# Designing a minibinder for a Eubacterium DUF177 protein

The target is a DUF177 domain-containing protein from Eubacterium.

Target sequence: MLIDLSTLISDNSKTCTVDTEIEAKTFDINGFKYPYEDGKVNILFKCEDGKLKIIGQIKATIIMLCDRCLSDVKKQFDIAYNNEIDMNETGLQTGADEEYPFIEDKQFCTEQFVYNEILTRLPMKVLCKEDCKGLCPKCGKNLNDGSCNCERAEIDPRMSKFQDVFNQFKEV

Starting binder: QSFIEMFSEFLRENGMEKIEEFLRKALEKYGHQYMYPYLKFMILNETSPEIKEALLRLLELFVEYVKRKNQ

The predicted pose of the binder on its target:
């Protein structure tokens, strides 16, 4: 959703509020697509003395994958944003500023705002739980949900073994 | 021609059925638990958009395969 800040900035004593749902279906990073389960953003804009004050709250849930068992992991974000931007010391009066990718030509992009704030808070490692048991190497059963009768198998995780399997599959 | 280039070509040129057959055979040898970290590593380090897209397609198929086995 684009929010026009032109009148707020020109009148220099008004406020604007936004309360909306996140319209994007996925959070996309490096080609990975993580569905939003839900998401809401509310923002108060206030312009005073050439300074744009932005007070916002982002509440969102993104579905990620457990790094060990591939089960869905709900990552909840409850982000408070509070910033004051000097419109005269940035490029935002006439265009854009790299520090504020969510504002261009006095238009505030809620999707870009949410993306920027979530991006800085992404976990480096995603687990469904700290002691996730992962998948059975042989059959792929999620060992957090029970056991399997698979015999212990010799598994070689080296990349050369994956390549060997592919090369054998391609022969003919 | 590198392994990753040949593999990317395989993923582009073949249908779902053949790719799933390969996946089943690979998992018997490589192990289900290492496939996801391996694919993530390859995707994050791949600079070719075309090859990256092929790897992402394989990742999606692998995730669907695992989820079907554990539903």
């Amino acid at each position: 959703m684009l929010i026009d800040l032109s009148t707020l900035i020109s009148d220099n004593s008004k406020t604007c509020t936004v309360d909306t749902e996140i319209e994007a279906k996925t959070f996309d990073i490096n080609g990975f697509k993580y569905p939003y389960e839900d998401g809401k953003v509310n923002i108060l804009f206030k312009c005073e003395d050439g300074k744009l004050k932005i007070i916002g709250q982002i509440k969102a849930t993104i579905i990620m994958l457990c790094d060990r068992c591939l089960s869905d992991v709900k990552k909840q974000f409850d982000i408070a944003y509070n910033n004051e931007i000097d419109m005269n010391e940035t490029g935002l009066q006439t265009g854009a500023d790299e520090e504020y990718p969510f504002i261009e030509d006095k238009q505030f992009c809620t999707e870009q705002f949410v993306y920027n704030e979530i991006l800085t808070r992404l976990p480096m490692k995603v687990l469904c739980k700290e002691d996730c048991k992962g998948l059975c190497p042989k059959c792929g059963k999620n060992l957090n949900d029970g056991s399997c009768n698979c015999e212990r198998a010799e598994i070689d995780p080296r990349m050369s073994k994956f390549q060997d399997v592919f090369n054998q599959f391609k022969e003919v | 021609q590198s392994f990753i280039e040949m593999f990317s070509e395989f993923l582009r040129e073949n249908g779902m059925e053949k790719i799933e057959e390969f996946l089943r055979k690979a998992l018997e040898k490589y192990g289900h638990q290492y496939m996801y970290p391996y694919l993530k590593f390859m995707i994050l380090n791949e600079t070719s958009p075309e090859i990256k897209e092929a790897l992402l397609r394989l990742l999606e198929l692998f995730v669907e395969y695992v989820k079907r086995k554990n539903q």

All structures and binding outcomes here are computed, and none has been tested by experiment.

## The binder's loop and flanking helices

Q: Is the H32V/Q33E mutant predicted to lose affinity?

A: No, it gains predicted affinity and becomes the reference, the design to beat. In the binder's loop, Val32 keeps histidine's backbone hydrogen bond to target Pro137 with less surrounding packing. Glu33 touches Pro137, as glutamine did, and adds a salt bridge to target Arg68. That charge pairing plausibly helps, though neither substitution is tested alone.

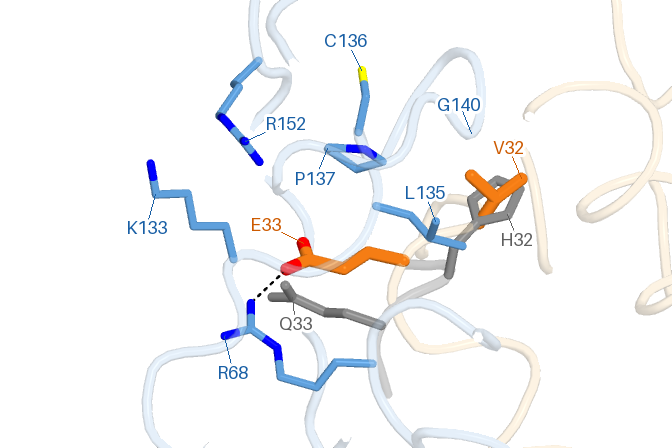
H32V/Q33E near target Arg68, Leu135 and Pro137, with old side chains gray, new ones orange and target residues blue. Only one of the repeated predictions is pictured each time, with dashes for its possible hydrogen bonds; the text follows the consensus of the predictions, so the two can differ.

Q: Does E33V/L59A make the modelled binder stickier?

A: No, less sticky. Val33 cannot form the salt bridge to target Arg68, and Ala59 in helix 4 gives up leucine's packing against target Phe32. Either loss could account for the decline.

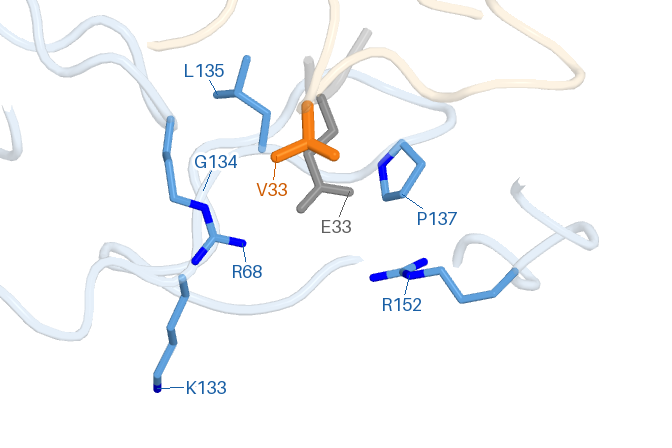
E33V beside target Arg68, Leu135 and Pro137.

Q: Can you tell me whether A26I/K69E loses or gains predicted affinity?

A: It loses affinity in the model. Binder Ala26 in helix 2 touches target Phe162, and Lys69 in helix 4 touches target Cys139. Neither replacement holds a steady contact, so even the bulkier isoleucine adds no packing.

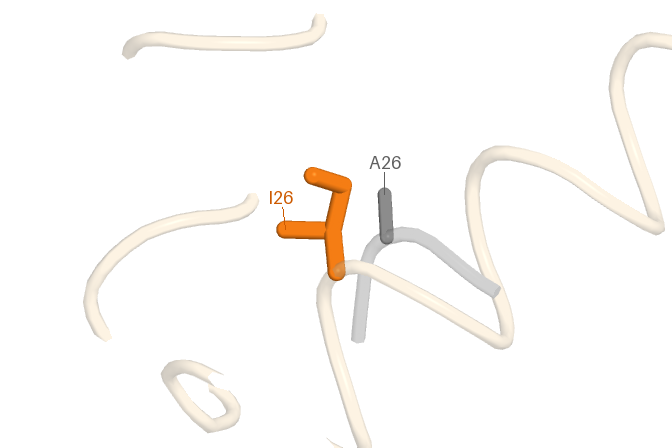
A26I, with the old binder laid onto the new pose and no target residue close enough to draw.

Q: Is K29M/Y38W expected to lose affinity?

A: Yes, the predicted loss is large. Met29 in helix 2 packs against target Lys161 and Val165, where lysine hardly met the target. In helix 3, Trp38 still touches target Met159 and Phe162 but lacks tyrosine's hydroxyl and loses its hydrogen bonds to the backbone of target Pro157 and Arg158. Binder Val32 also loses its backbone bond. The new packing apparently cannot compensate.

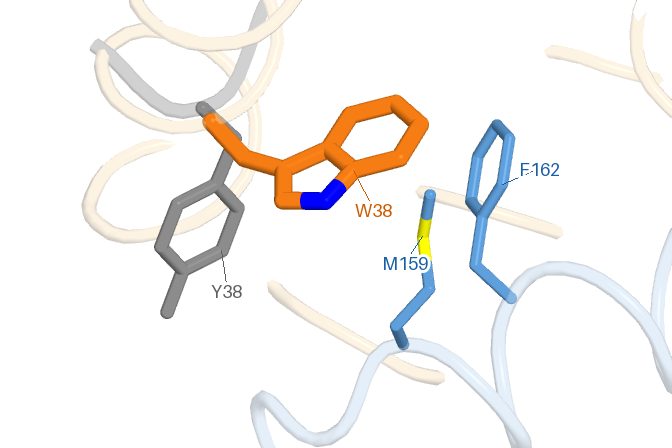
Y38W near target Met159 and Phe162, with the old binder laid onto the new pose.

## The helical face

Q: Does V66L make the binder stickier in the model?

A: No, far less sticky. Like valine, Leu66 in helix 4 packs against target Leu70 and Leu135, and it also reaches Gly140. But the pose shifts, and binder Glu33 loses its salt bridge. This single substitution suggests a snug site with little room for a longer side chain.

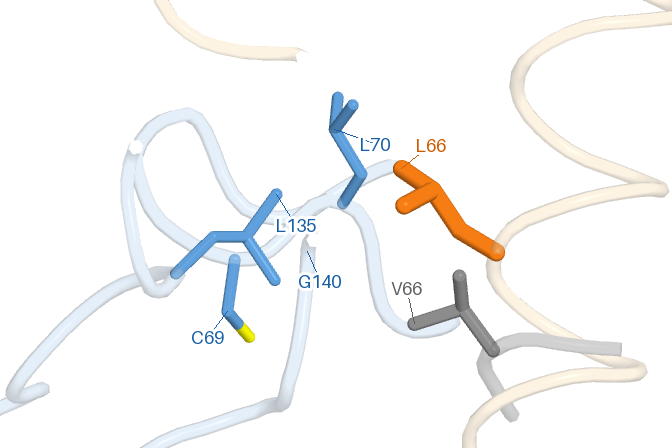
V66L among target Leu70, Leu135 and Gly140.

Q: Which way does predicted affinity move with F22I/I43Q?

A: It falls steeply. In the reference, Phe22 in helix 2 lies against target Phe162, Val165, Phe166 and Phe169, while Ile43 in helix 3 touches target Phe32. Removing an aromatic ring or introducing a polar group could weaken these hydrophobic contacts, but the mutant has no reliable pose to inspect.

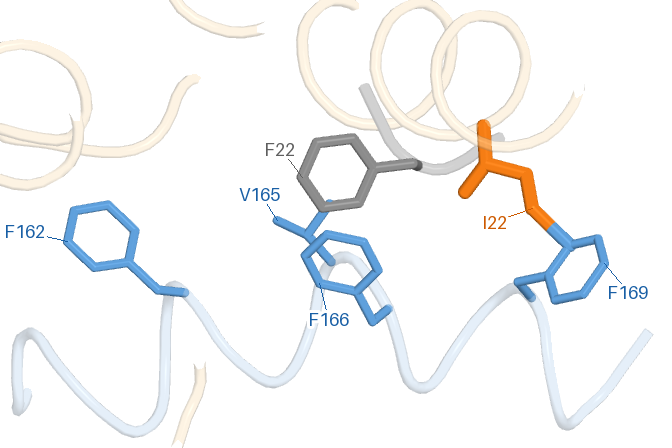
F22I with target Phe162, Val165, Phe166 and Phe169.

Q: Does Y38L/I43V lose affinity in the prediction?

A: Yes, heavily, and its placement on the target is uncertain. Leucine cannot make binder Tyr38's side-chain hydrogen bonds, and valine offers target Phe32 less surface than isoleucine. Either may matter.

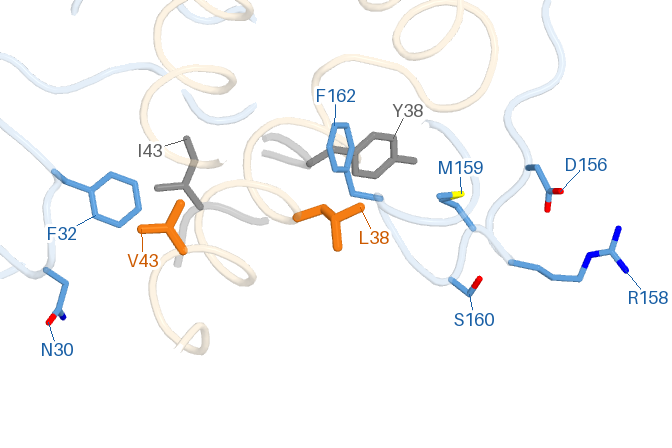
Y38L/I43V with target Phe32, Arg158, Met159 and Phe162.

Q: Is P37L predicted to make the binder stickier?

A: Yes, stickier, and it becomes the reference. Pro37 in helix 3 only grazes target Asp67 and Met159, whereas leucine packs against Asp67, Gln163 and Phe166. The pose shifts, and helix 2 sheds some contacts. Leucine probably fills the space better and may also steady the helix.

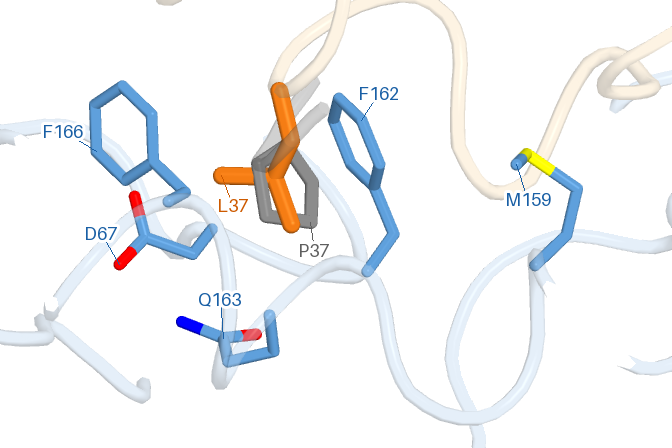
P37L near target Asp67, Gln163 and Phe166.

Q: Would you expect F62D/K69Y to lose or gain affinity?

A: It loses a great deal of predicted affinity, and no dependable pose emerges. In the reference, these helix 4 positions touch target Leu70 and Cys139, respectively. Putting a charged aspartate against leucine is probably costly, though tyrosine may share responsibility.

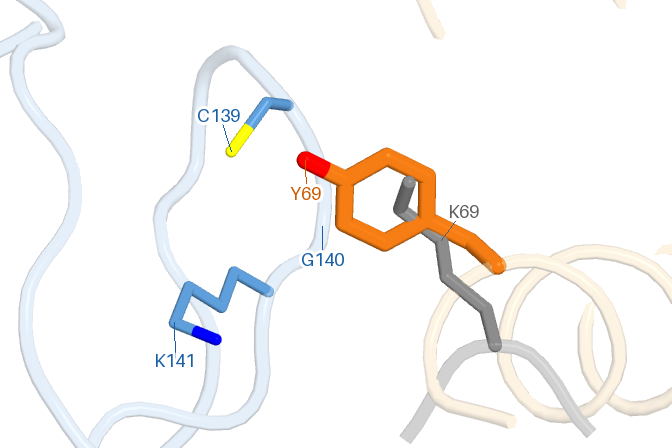
K69Y beside target Cys139, Gly140 and Lys141.

Q: Does Y38V/L44W lose computed affinity?

A: Yes, it does. In helix 3, Trp44 keeps leucine's contacts with target Asn30 and Phe32, adding packing on Ile29 and a hydrogen bond from its backbone to Asn30. Val38 has no steady contact, though tyrosine only brushes the target in this reference. The pose shifts, and binder Val32 loses its hold on target Pro137, which may outweigh the gains.

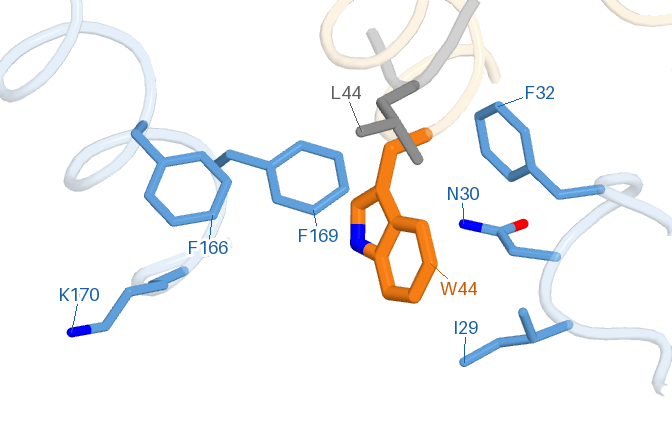
L44W near target Ile29, Asn30 and Phe32.

## In and around the loop

Q: Should Y34L/F41L make the modelled binder stickier?

A: No, it comes out less sticky. In the loop, Leu34 trades tyrosine's contact with target Met159 for Ile155 and Pro157. In helix 3, Leu41 loses phenylalanine's packing against target Phe162, Phe166 and Phe169. The pose moves, again breaking binder Val32's bond to target Pro137. Both losses are plausible causes.

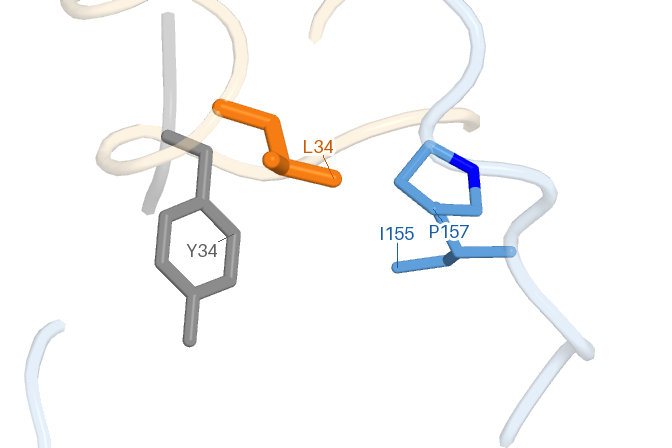
Y34L near target Ile155 and Pro157, with the old binder laid onto the new pose.

Q: Can you say whether V32G/L37P loses or gains predicted affinity?

A: It shows a large predicted loss. Binder Gly32 lacks valine's packing and backbone bond to target Pro137, the restored Pro37 scarcely reaches target Asp67, and the pose shifts. The drop exceeds the earlier gain from leucine, hinting that valine matters too, perhaps by restraining the loop.

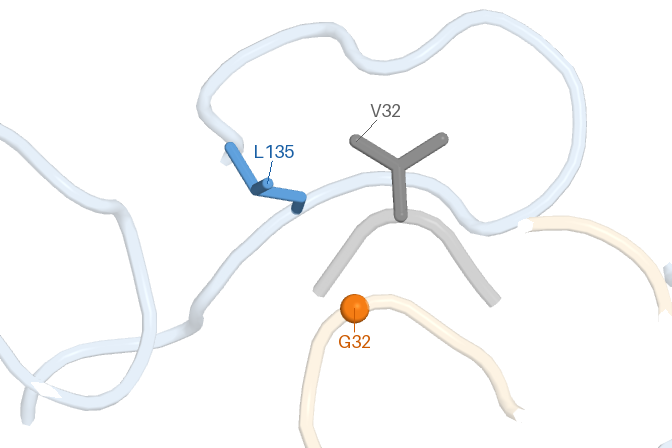
V32G near target Leu135, with the old binder laid onto the new pose.

Q: Is E21D/L23A predicted to lose affinity?

A: No, it gains in the prediction and becomes the reference. Neither helix 2 position steadily touches the target before or after, and binder Lys69 loses its contact with target Cys139. The contacts do not explain this gain.

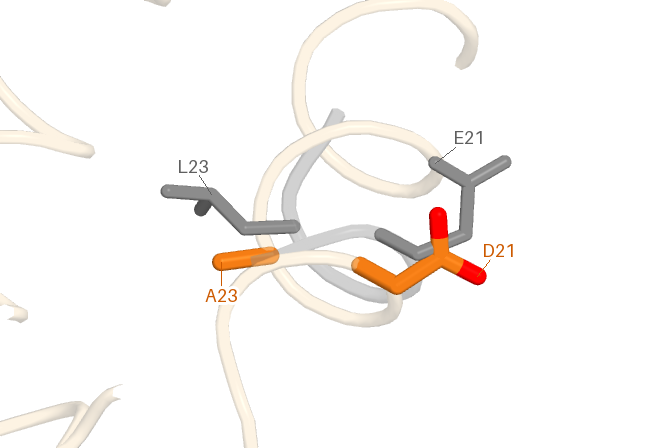
E21D/L23A, with no target residue close enough to draw.

Q: Does Y34N make the binder stickier, as modelled?

A: No, about equally sticky, so the reference stays. Loop residue Tyr34 has no steady contact in this reference, while asparagine touches target Met159 and Phe162. Binder Asn45 also gains a hydrogen bond to target Gln168. These additions seem to bring little net benefit.

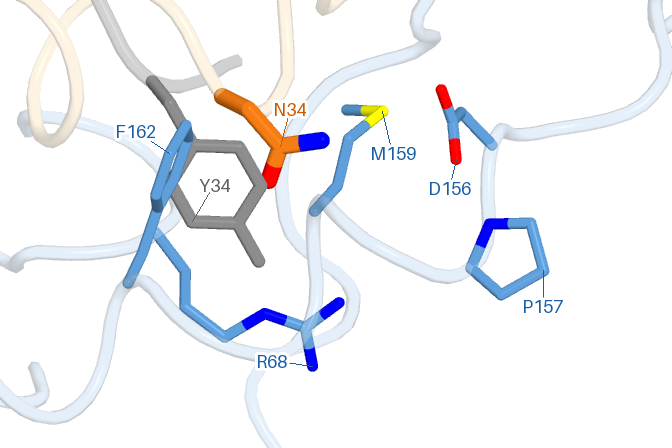
Y34N near target Pro157, Met159 and Phe162.

Q: Does V32A/L37Q lose or gain affinity in the model?

A: Predicted affinity drops sharply. Binder Ala32 loses valine's packing and backbone bond to target Pro137, while Gln37 replaces leucine's packing on target Asp67 with a hydrogen bond to its backbone. The pose shifts, separating binder Phe62 from target Leu70. Hydrophobic bulk seems useful at one or both positions.

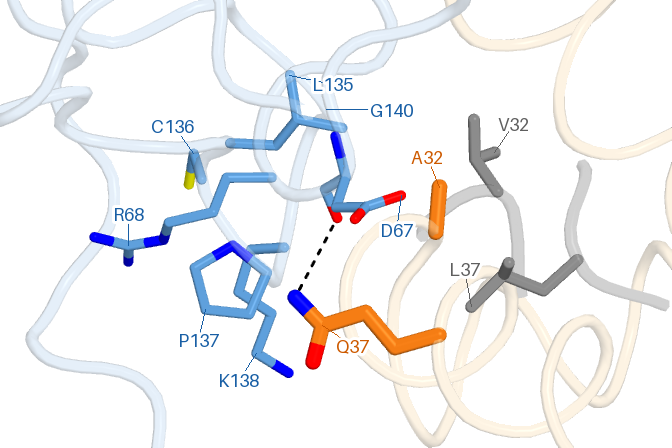
V32A/L37Q with target Asp67, Leu135 and Pro137.

## The interface as a whole

The best design carries H32V/Q33E, P37L and E21D/L23A. It has a confidently modelled interface and is predicted to bind far better than the starting binder.

Final binder: QSFIEMFSEFLRENGMEKIEDFARKALEKYGVEYMYLYLKFMILNETSPEIKEALLRLLELFVEYVKRKNQ

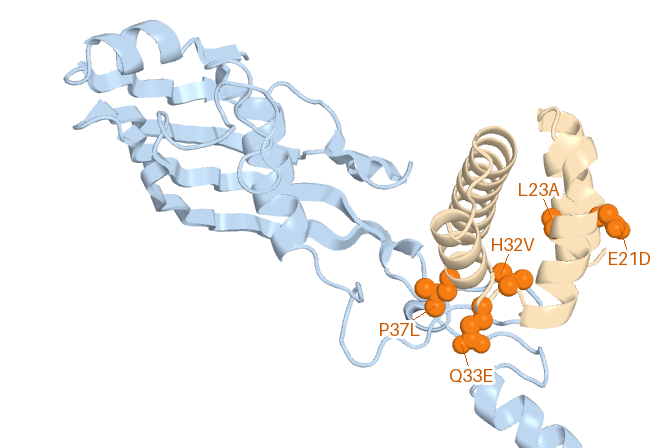
The final complex, with the target pale blue, the binder pale orange and the changed side chains as orange spheres.

The predictions favor hydrophobic cover over two target patches. Binder Ile43, Leu44, Leu56 and Leu59 surround target Phe32, while binder Tyr36, Phe62, Val63 and Val66 cover target Leu65, Leu70 and Leu135. Single substitutions support leucine over proline at binder position 37 and valine over leucine at 66.

The favored design also holds target Pro137 through the backbone and compact side chain of binder Val32. Binder Glu33, Lys40 and Lys67 pair with the opposite charges of target Arg68, Asp67 and Asp72, respectively, and binder Asn70 hydrogen-bonds to the backbone of target Gly140 and Asn142. Several of these positions are never varied, so their support is only structural. Contacts with target residues 155 to 169 come and go, and none is steady in the final model.

The predictions argue against extra bulk at binder position 66. More tentatively, since the substitutions come in pairs, they argue against shrinking Val32, replacing Tyr38, removing Glu33's charge, or putting smaller or polar side chains against the hydrophobic patches.